# Side-chain edits in a minibinder against Triafestin-1

The target is Triafestin-1, from Triatoma infestans.

Target sequence: DYPSIPKCTHPPAMANFNQKKFLEGKWYVTKAKHGSNSTVCREYRAKTKGNDQILVGDGYYSFNGGTFYFTVRCKRLPNKEVQKPLQFTCTQKSPDDPSKMFKFQLEVTILDTDYANYAVMYRCVQFPEELGSHFEDNTLLLHRKLDQLVDENLIERKLKLSLPSFKSRDDVVEGCRELPSKKKKTKP

Starting binder: SSSDDEDDARDRELIIRARKAAIELAKQGKLPLLDAEFILGFILILAKARRNGGDYSALLAFIASDDPEVSKQLQILYNAFQEEAAKQ

Co-folded model of the target and the binder:
């Protein structure tokens, strides 16, 4: 379930966070509060292109009767200031009609990570007044690989979280659909 | 300007109105299983189907094939879109 919220909560970031190490490679969502089956099946991939840091949140939204594929691309320029939440501008568009694209803001705060295995990410989106002014947030447990061991008890004590209360990727009955490999290779 | 530019502007206006209507329904607790990114994405797909002649049969089959509570919420979203489309 996704409650509307009046604003992002801005939880404290981990000390000495290294955004370059976090914003590299792939992260799988394995647990979420708030979230749905689609949330815990999402993959994030981060990369650098020119001066931009890019976070790709493509995925399938799966329901019992089918799936839809959506494209969300988020970009930011790194800044020099004392570590604040990572601010991205995201573009969502129709898969078949690139002339219909809409922008929203994404705020990311990393609460804890060892960079190589897991991360705990606070994620808050803000849709502009043009689209009905809306805030929506969640807290995600991320894994670099789906089969990696993660010390969840330590995370719970460190961050005062109850991970058993989160929606789990393991609870998706028919399993998460794998994203296609590179769409560029197969585009007509 | 061309008729495609005018159609694109009308589609954009419809998408915006339908999105606002859907968010109001979500604030009333009527769409708790649908996140805001999905709501926008589904409206984009509906607008594309309308632009291409209004054949919603695949989308209606998708709506009907889900579990009952998800199907109910997708139907609410579909109906909200159609109400806004009818005002054009």
């Amino acid at each position: 379930d996704y409650p509307s919220i009046p604003k992002c909560t801005h939880p404290p970031a981990m000390a000495n966070f290294n955004q370059k190490k976090f914003l590299e490679g792939k992260w799988y969502v394995t647990k979420a509060k708030h979230g749905s089956n689609s949330t815990v099946c999402r993959e994030y991939r981060a990369k650098t292109k020119g001066n931009d840091q890019i976070l790709v949140g493509d995925g399938y939204y799966s329901f019992n009767g089918g799936t839809f594929y959506f494209t969300v691309r988020c970009k930011r320029l790194p800044n020099k200031e004392v570590q604040k939440p990572l601010q991205f501008t995201c573009t969502q568009k129709s898969p078949d009609d690139p002339s219909k694209m809409f922008k929203f803001q994404l705020e990311v705060t990393i609460l804890d990570t060892d960079y190589a295995n897991y991360a705990v990410m606070y994620r808050c989106v803000q849709f502009p007044e043009e689209l009905g002014s809306h805030f929506e947030d969640n807290t995600l447990l991320l894994h670099r690989k789906l089969d990696q061991l993660v010390d969840e008890n330590l995370i719970e004590r460190k961050l005062k979280l109850s991970l058993p209360s989160f929606k789990s990727r393991d609870d998706v009955v028919e399993g998460c659909r794998e994203l296609p490999s590179k769409k560029k290779k197969t585009k007509p | 300007s061309s008729s495609d530019d005018e159609d694109d502007a009308r589609d954009r206006e419809l998408i915006i109105r339908a999105r606002k209507a859907a968010i109001e329904l979500a604030k009333q607790g009527k769409l708790p299983l649908l996140d805001a990114e999905f709501i926008l994405g589904f409206i984009l797909i509906l607008a594309k189907a309308r632009r291409n002649g209004g054949d919603y049969s695949a989308l209606l089959a998708f709506i009907a094939s889900d579990d009952p509570e998800v199907s109910k919420q997708l139907q609410i979203l579909y109906n909200a879109f159609q109400e806004e489309a009818a005002k054009q």

Nothing here has been tested at the bench: all structures and effects on binding are model predictions.

1. The first mutant is F62A, at a helix 3 phenylalanine that lies against the target's Phe63, Gly65, Gly66 and Phe68. The prediction is no gain, no loss, so the starting design remains the current lead. Ala62 keeps all those neighbors except Gly66 and forms a backbone hydrogen bond with Gly65, which may offset the missing ring.

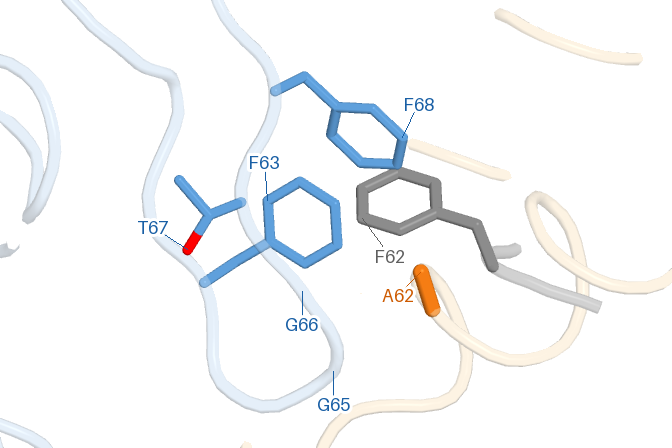
F62A beside target Phe63, Gly65 and Phe68, with the old side chain gray, the new one orange and target residues blue. Only one of the repeated predictions is pictured each time, with dashes for its possible hydrogen bonds; the text goes by what most predictions agree on, which may be fewer bonds.

2. S65Y replaces a helix 3 serine that hydrogen-bonds to the backbone of target Gly65. Modeling suggests that the binder loses affinity, and the edit is dropped. Tyr65 only grazes target Asn64, so the larger side chain seems to give up a hydrogen bond for little in return.

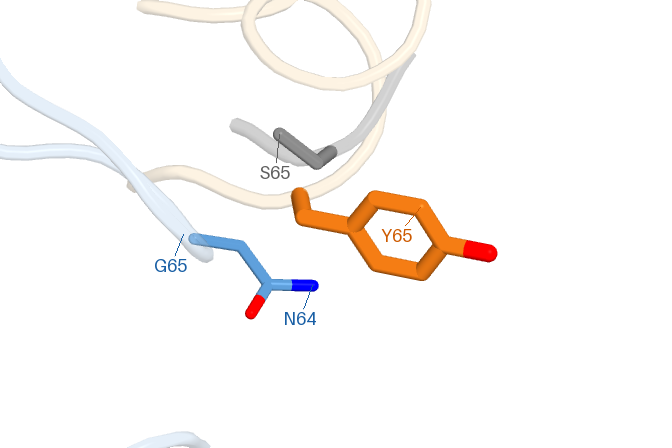
S65Y near target Asn64 and Gly65.

3. Next comes D35F+A36H+G41V+K48Y. The binder's loop residue Asp35 touches target Tyr2 and forms a salt bridge with Arg42. In helix 2, Ala36 meets target Phe127 and Glu136, Gly41 skims target Phe70 and Gln92, and Lys48 brushes target Asp96. Should the binder carry these edits, its affinity is expected to fall sharply, so none is kept. The model finds no reliable placement for this mutant. A lost salt bridge or crowding at formerly small residues could be responsible.

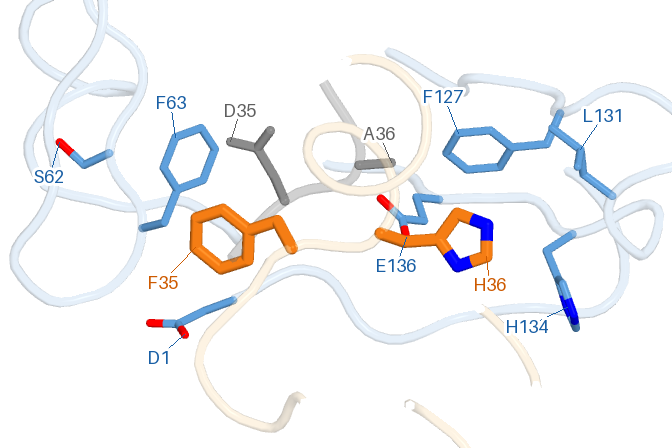
D35F+A36H with target residues including Phe127, His134 and Glu136.

4. In R19F+D66Q, the original Arg19 of helix 1 rests on target Phe127 and Leu131, hydrogen-bonding to the latter's backbone, while loop residue Asp66 contacts target Phe63 and Asn64. The computed result is tighter binding, and this becomes the current lead. Phe19 keeps both hydrophobic neighbors, binder Lys20 now reaches Leu131, and Gln66 has no lasting contact. A ring plausibly suits this nonpolar patch better than a charge, though either edit could supply the gain.

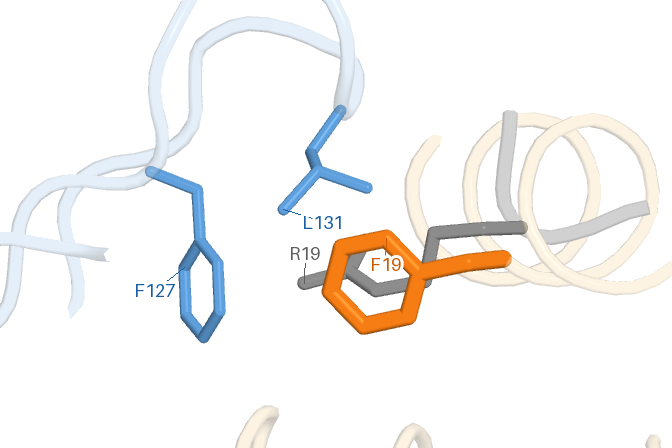
R19F against target Phe127 and Leu131.

5. A47V+K48D+R51K+A58F spans helices 2 and 3. Beforehand, Ala47 has no stable partner, Lys48 forms a salt bridge with target Asp96, Arg51 sits near target Lys100, and Ala58 touches target Phe63. For this mutant, predicted affinity improves, and all four edits join the current lead. Val47 meets target Lys100, while Phe58 spreads across target Phe63, Gly66, Thr67 and Pro188. Asp48 hydrogen-bonds to target Ser94, though it and binder Lys51 both face like charges. Added packing may outweigh that repulsion, but no single edit can be credited.

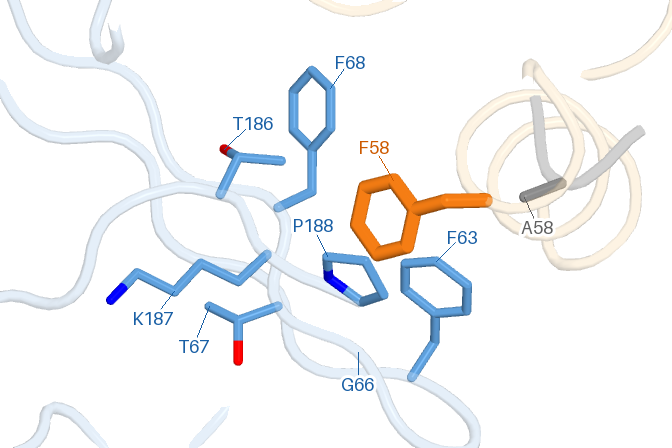
A58F among target Phe63, Gly66, Thr67 and Pro188.

6. I23S+F38Y+D67Q+V70Y alters Ile23, which leans on target His134; Phe38, which sits among target Ser38, Phe68 and Phe70; and Asp67 and Val70, which respectively hydrogen-bond to and graze target Asn37. In this binder, the set greatly reduces predicted binding and is discarded. Ser23 nearly loses its partner, Tyr38 adds target Tyr61, Gln67 shifts to target Val173, and Tyr70 stays peripheral. Lost packing, the missing hydrogen bond or a hydroxyl buried among rings might each contribute.

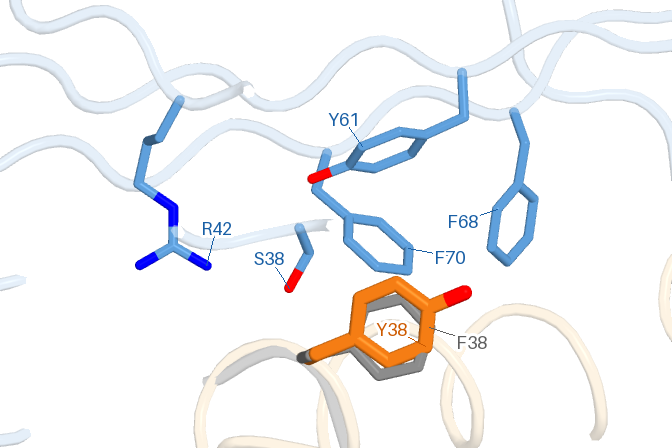
F38Y amid target Ser38, Tyr61, Phe68 and Phe70.

7. P32N+L34Y changes the binder's first loop. Pro32 touches target Asp1 and shares a backbone hydrogen bond with target Tyr2, which binder Leu34 just reaches. The modeled verdict is neither gain nor loss, and the current lead stands. Asn32 bonds to Asp1 through the backbone instead, and Tyr34 meets target Ser38, suggesting an adaptable edge of the interface.

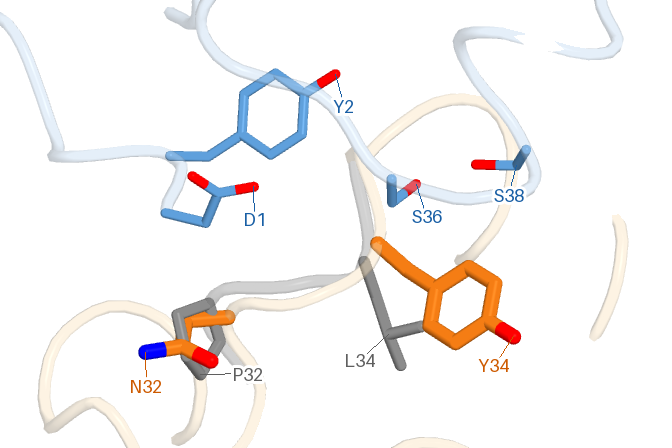
P32N+L34Y beside target Asp1, Tyr2 and Ser38.

8. I45Q replaces a helix 2 isoleucine in contact with target Phe68, Pro95 and Thr186. Modeling suggests that the binder gains affinity, making this the current lead. Gln45 still lies against Phe68 and Pro95 and adds a hydrogen bond to the backbone of target Tyr69. The likely advantage is that glutamine's methylene groups preserve packing while its amide satisfies a polar backbone group, which isoleucine cannot do.

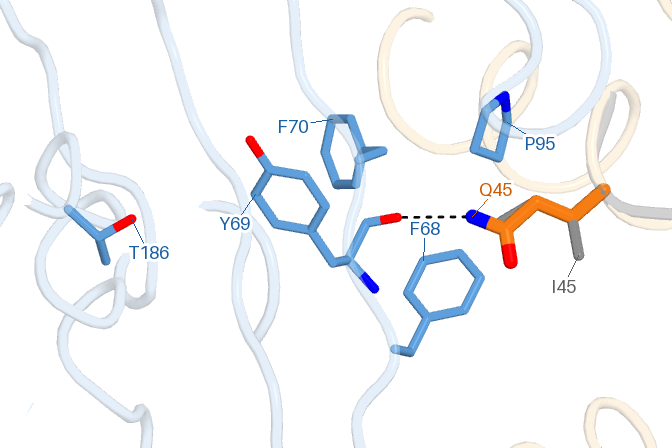
I45Q with target Phe68, Tyr69 and Pro95.

9. S3D+A36S+Q45R+N52R revisits Gln45 and those contacts, along with Ala36, whose backbone bonds to target Glu136. Binder Ser3 has no steady partner, and Asn52 skims target Asp96. With these edits, affinity is expected to fall, so they are left behind. Arg45 keeps glutamine's contacts, Ser36 hydrogen-bonds to target His134 and Glu136, Arg52 bonds to the Asp96 backbone, and Asp3 stays free. These contacts do not readily explain the decline.

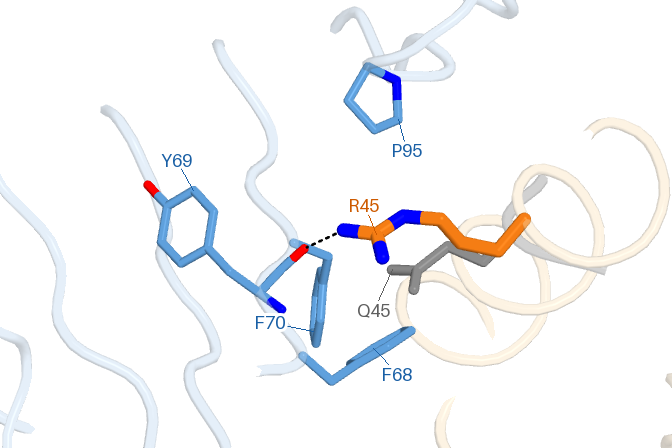
Q45R with target Phe68, Tyr69 and Pro95.

10. In D35H+F62M, the outgoing Asp35 touches target Tyr2, hydrogen-bonds to Ser38 and pairs with Arg42, while binder Phe62 nestles among target Tyr61, Phe63 and Phe68. Computed binding is much weaker, and the current lead is unchanged. His35 retains only Tyr2, and Met62 only Phe63. Since alanine is tolerated at position 62 in the starting design, suspicion falls on losing the aspartate, although that edit is not tested alone.

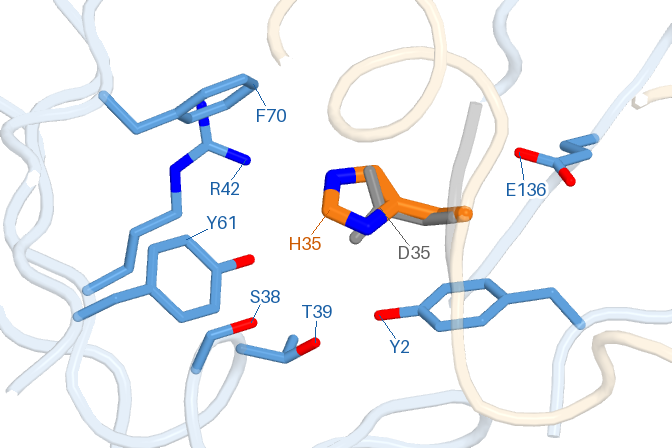
D35H near target Tyr2, Ser38 and Arg42.

11. I16H swaps a helix 1 isoleucine that rests against target Phe102 and Glu130. Predicted affinity holds steady, and the edit is not adopted. His16 keeps both neighbors and adds target Leu131, while salt bridges form and break elsewhere. The position appears not to demand a purely hydrophobic side chain.

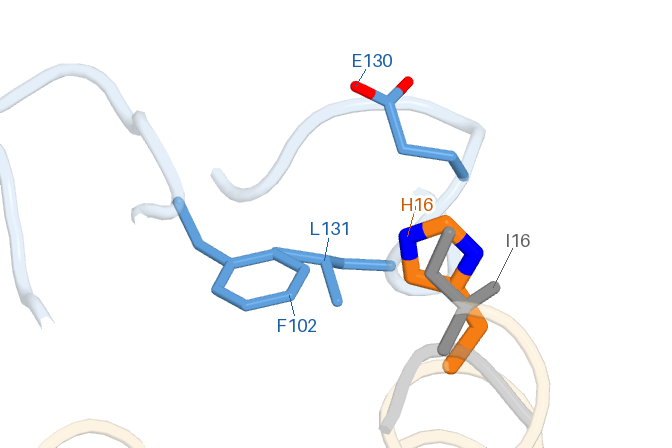
I16H beside target Phe102, Glu130 and Leu131.

12. L44F+Q45H changes adjacent helix 2 residues. Leu44 lies along target Gln92, Lys93, Ser94 and Phe102, and Gln45 engages target Phe68, Tyr69 and Pro95. In this binder, the pair does not appreciably alter modeled binding and is set aside. Phe44 adds target Lys100, while His45 loses Pro95 but keeps the bond to Tyr69. Both replacements probably do much the same jobs as the originals.

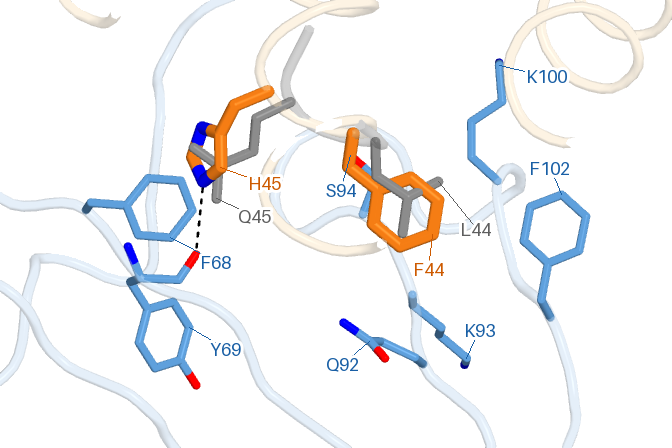
L44F+Q45H with target Phe68, Tyr69, Lys100 and Phe102.

13. R12K+F19Y+A36S+F58P involves three helices. Arg12 engages target Met101, Phe102 and Glu130; binder Phe19 and Ala36 both touch target Phe127; and Phe58 covers target Phe63, Gly66 and Phe68. The mutant is a predicted draw, so the current lead stays. Lys12 keeps only Phe102 and Pro58 disengages, while Tyr19 and Ser36 gain hydrogen bonds to target His134 and Glu136, respectively. Gains and losses may cancel.

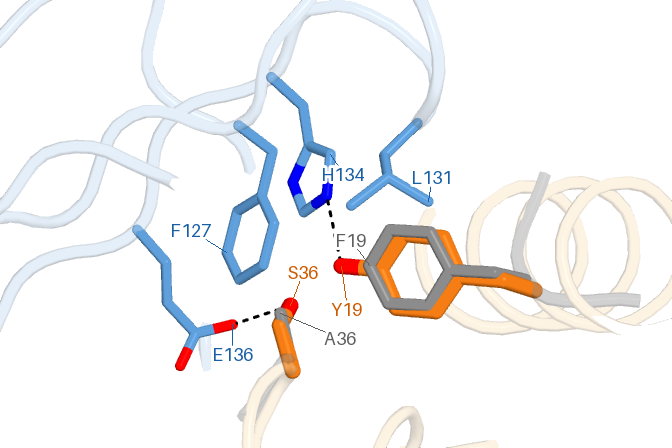
F19Y+A36S near target Phe127, His134 and Glu136.

14. A36S+F58E again replaces Ala36, beside target Phe127 and Glu136, and Phe58, over target Phe63, Gly66 and Phe68. Modeling suggests that the binder retains its affinity, and neither edit is carried forward. Ser36 hydrogen-bonds to target His134 and Glu136, while Glu58 finds no stable partner. Either the serine compensates or the ring at position 58 matters less than its contacts imply.

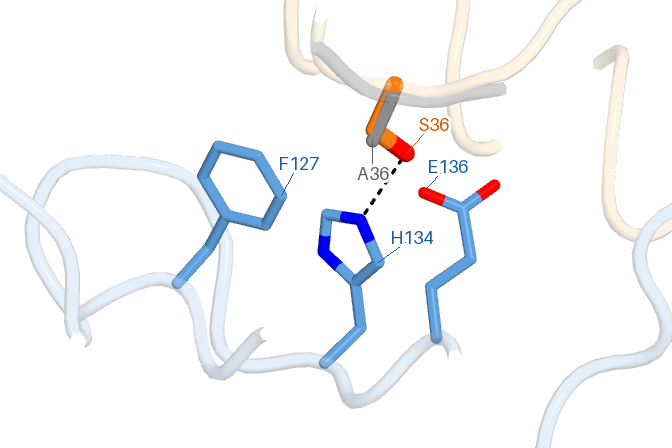
A36S with target Phe127, His134 and Glu136.

15. I16R+K27N edits helix 1, where Ile16 meets target Phe102 and Glu130, and Lys27 lightly brushes target Ser4, Gly132 and His134. Should the binder carry both, its affinity is expected to hold steady, leaving the current lead in place. Arg16 keeps the same neighbors and Asn27 hydrogen-bonds to Ser4. Binder Arg12 and Asp35 lose their salt bridges, perhaps offsetting any benefit.

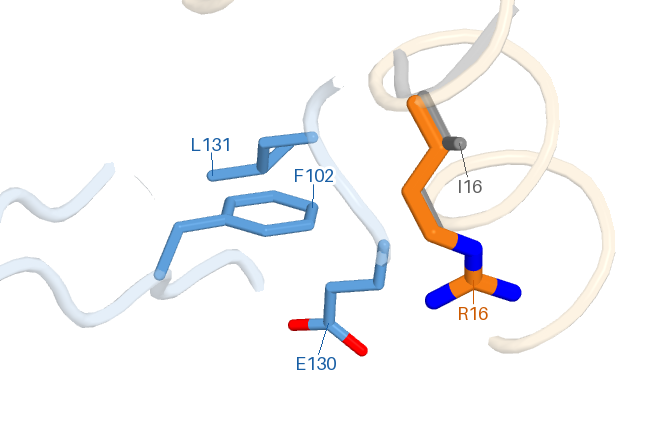
I16R beside target Phe102, Glu130 and Leu131.

16. P32W replaces the loop proline that touches target Asp1 and bonds to the backbone of Tyr2. Computed binding is essentially unaltered, and proline stays. Trp32 preserves both interactions, probably because a backbone hydrogen bond here depends little on the side chain.

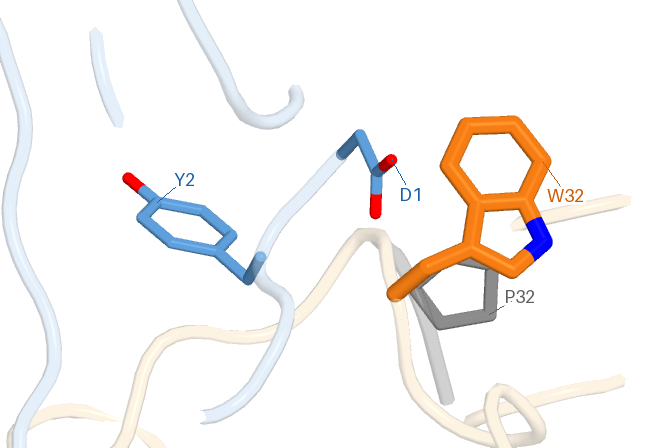
P32W next to target Asp1 and Tyr2.

The best design overall is mutant 8, which carries R19F+I45Q+A47V+K48D+R51K+A58F+D66Q. Its modeled interface is confident, and it is predicted to bind far better than the start.

Final binder: SSSDDEDDARDRELIIRAFKAAIELAKQGKLPLLDAEFILGFILQLVDARKNGGDYSFLLAFIASQDPEVSKQLQILYNAFQEEAAKQ

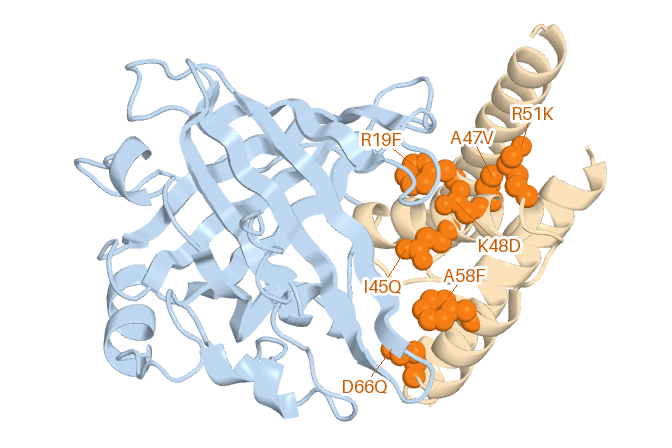
The final complex, with the target pale blue, the binder pale orange and side chains that differ from the start as orange spheres.

Against Triafestin-1, the predictions favor hydrophobic cover for two patches. Binder Phe38, Phe42, Leu59 and Phe62 gather around target Phe68 and its aromatic neighbors, while binder Ile15, Phe19, Leu40 and Leu44 cover the region of target Phe102, Phe127 and Leu131. Several of these are never varied, so their role rests on modeled contacts.

The predictions also favor well-placed polar groups. The clearest case is binder position 45, where glutamine both packs and bonds to the backbone of target Tyr69. Acidic binder residues Asp35 and Glu37 face target Arg42, with Glu37 also reaching target Arg123. Asp35 looks worth keeping: both mutants that replace it fare far worse, though they carry other edits and its salt bridge disappears in some neutral mutants.

Binder positions 16, 32, 34 and 58 appear tolerant. The predictions argue against tyrosine at 65 and, less certainly, against bulk at 36 and 41 or combinations that disturb Ile23 and Phe38. Extra hydrogen bonds alone do not guarantee better predicted binding.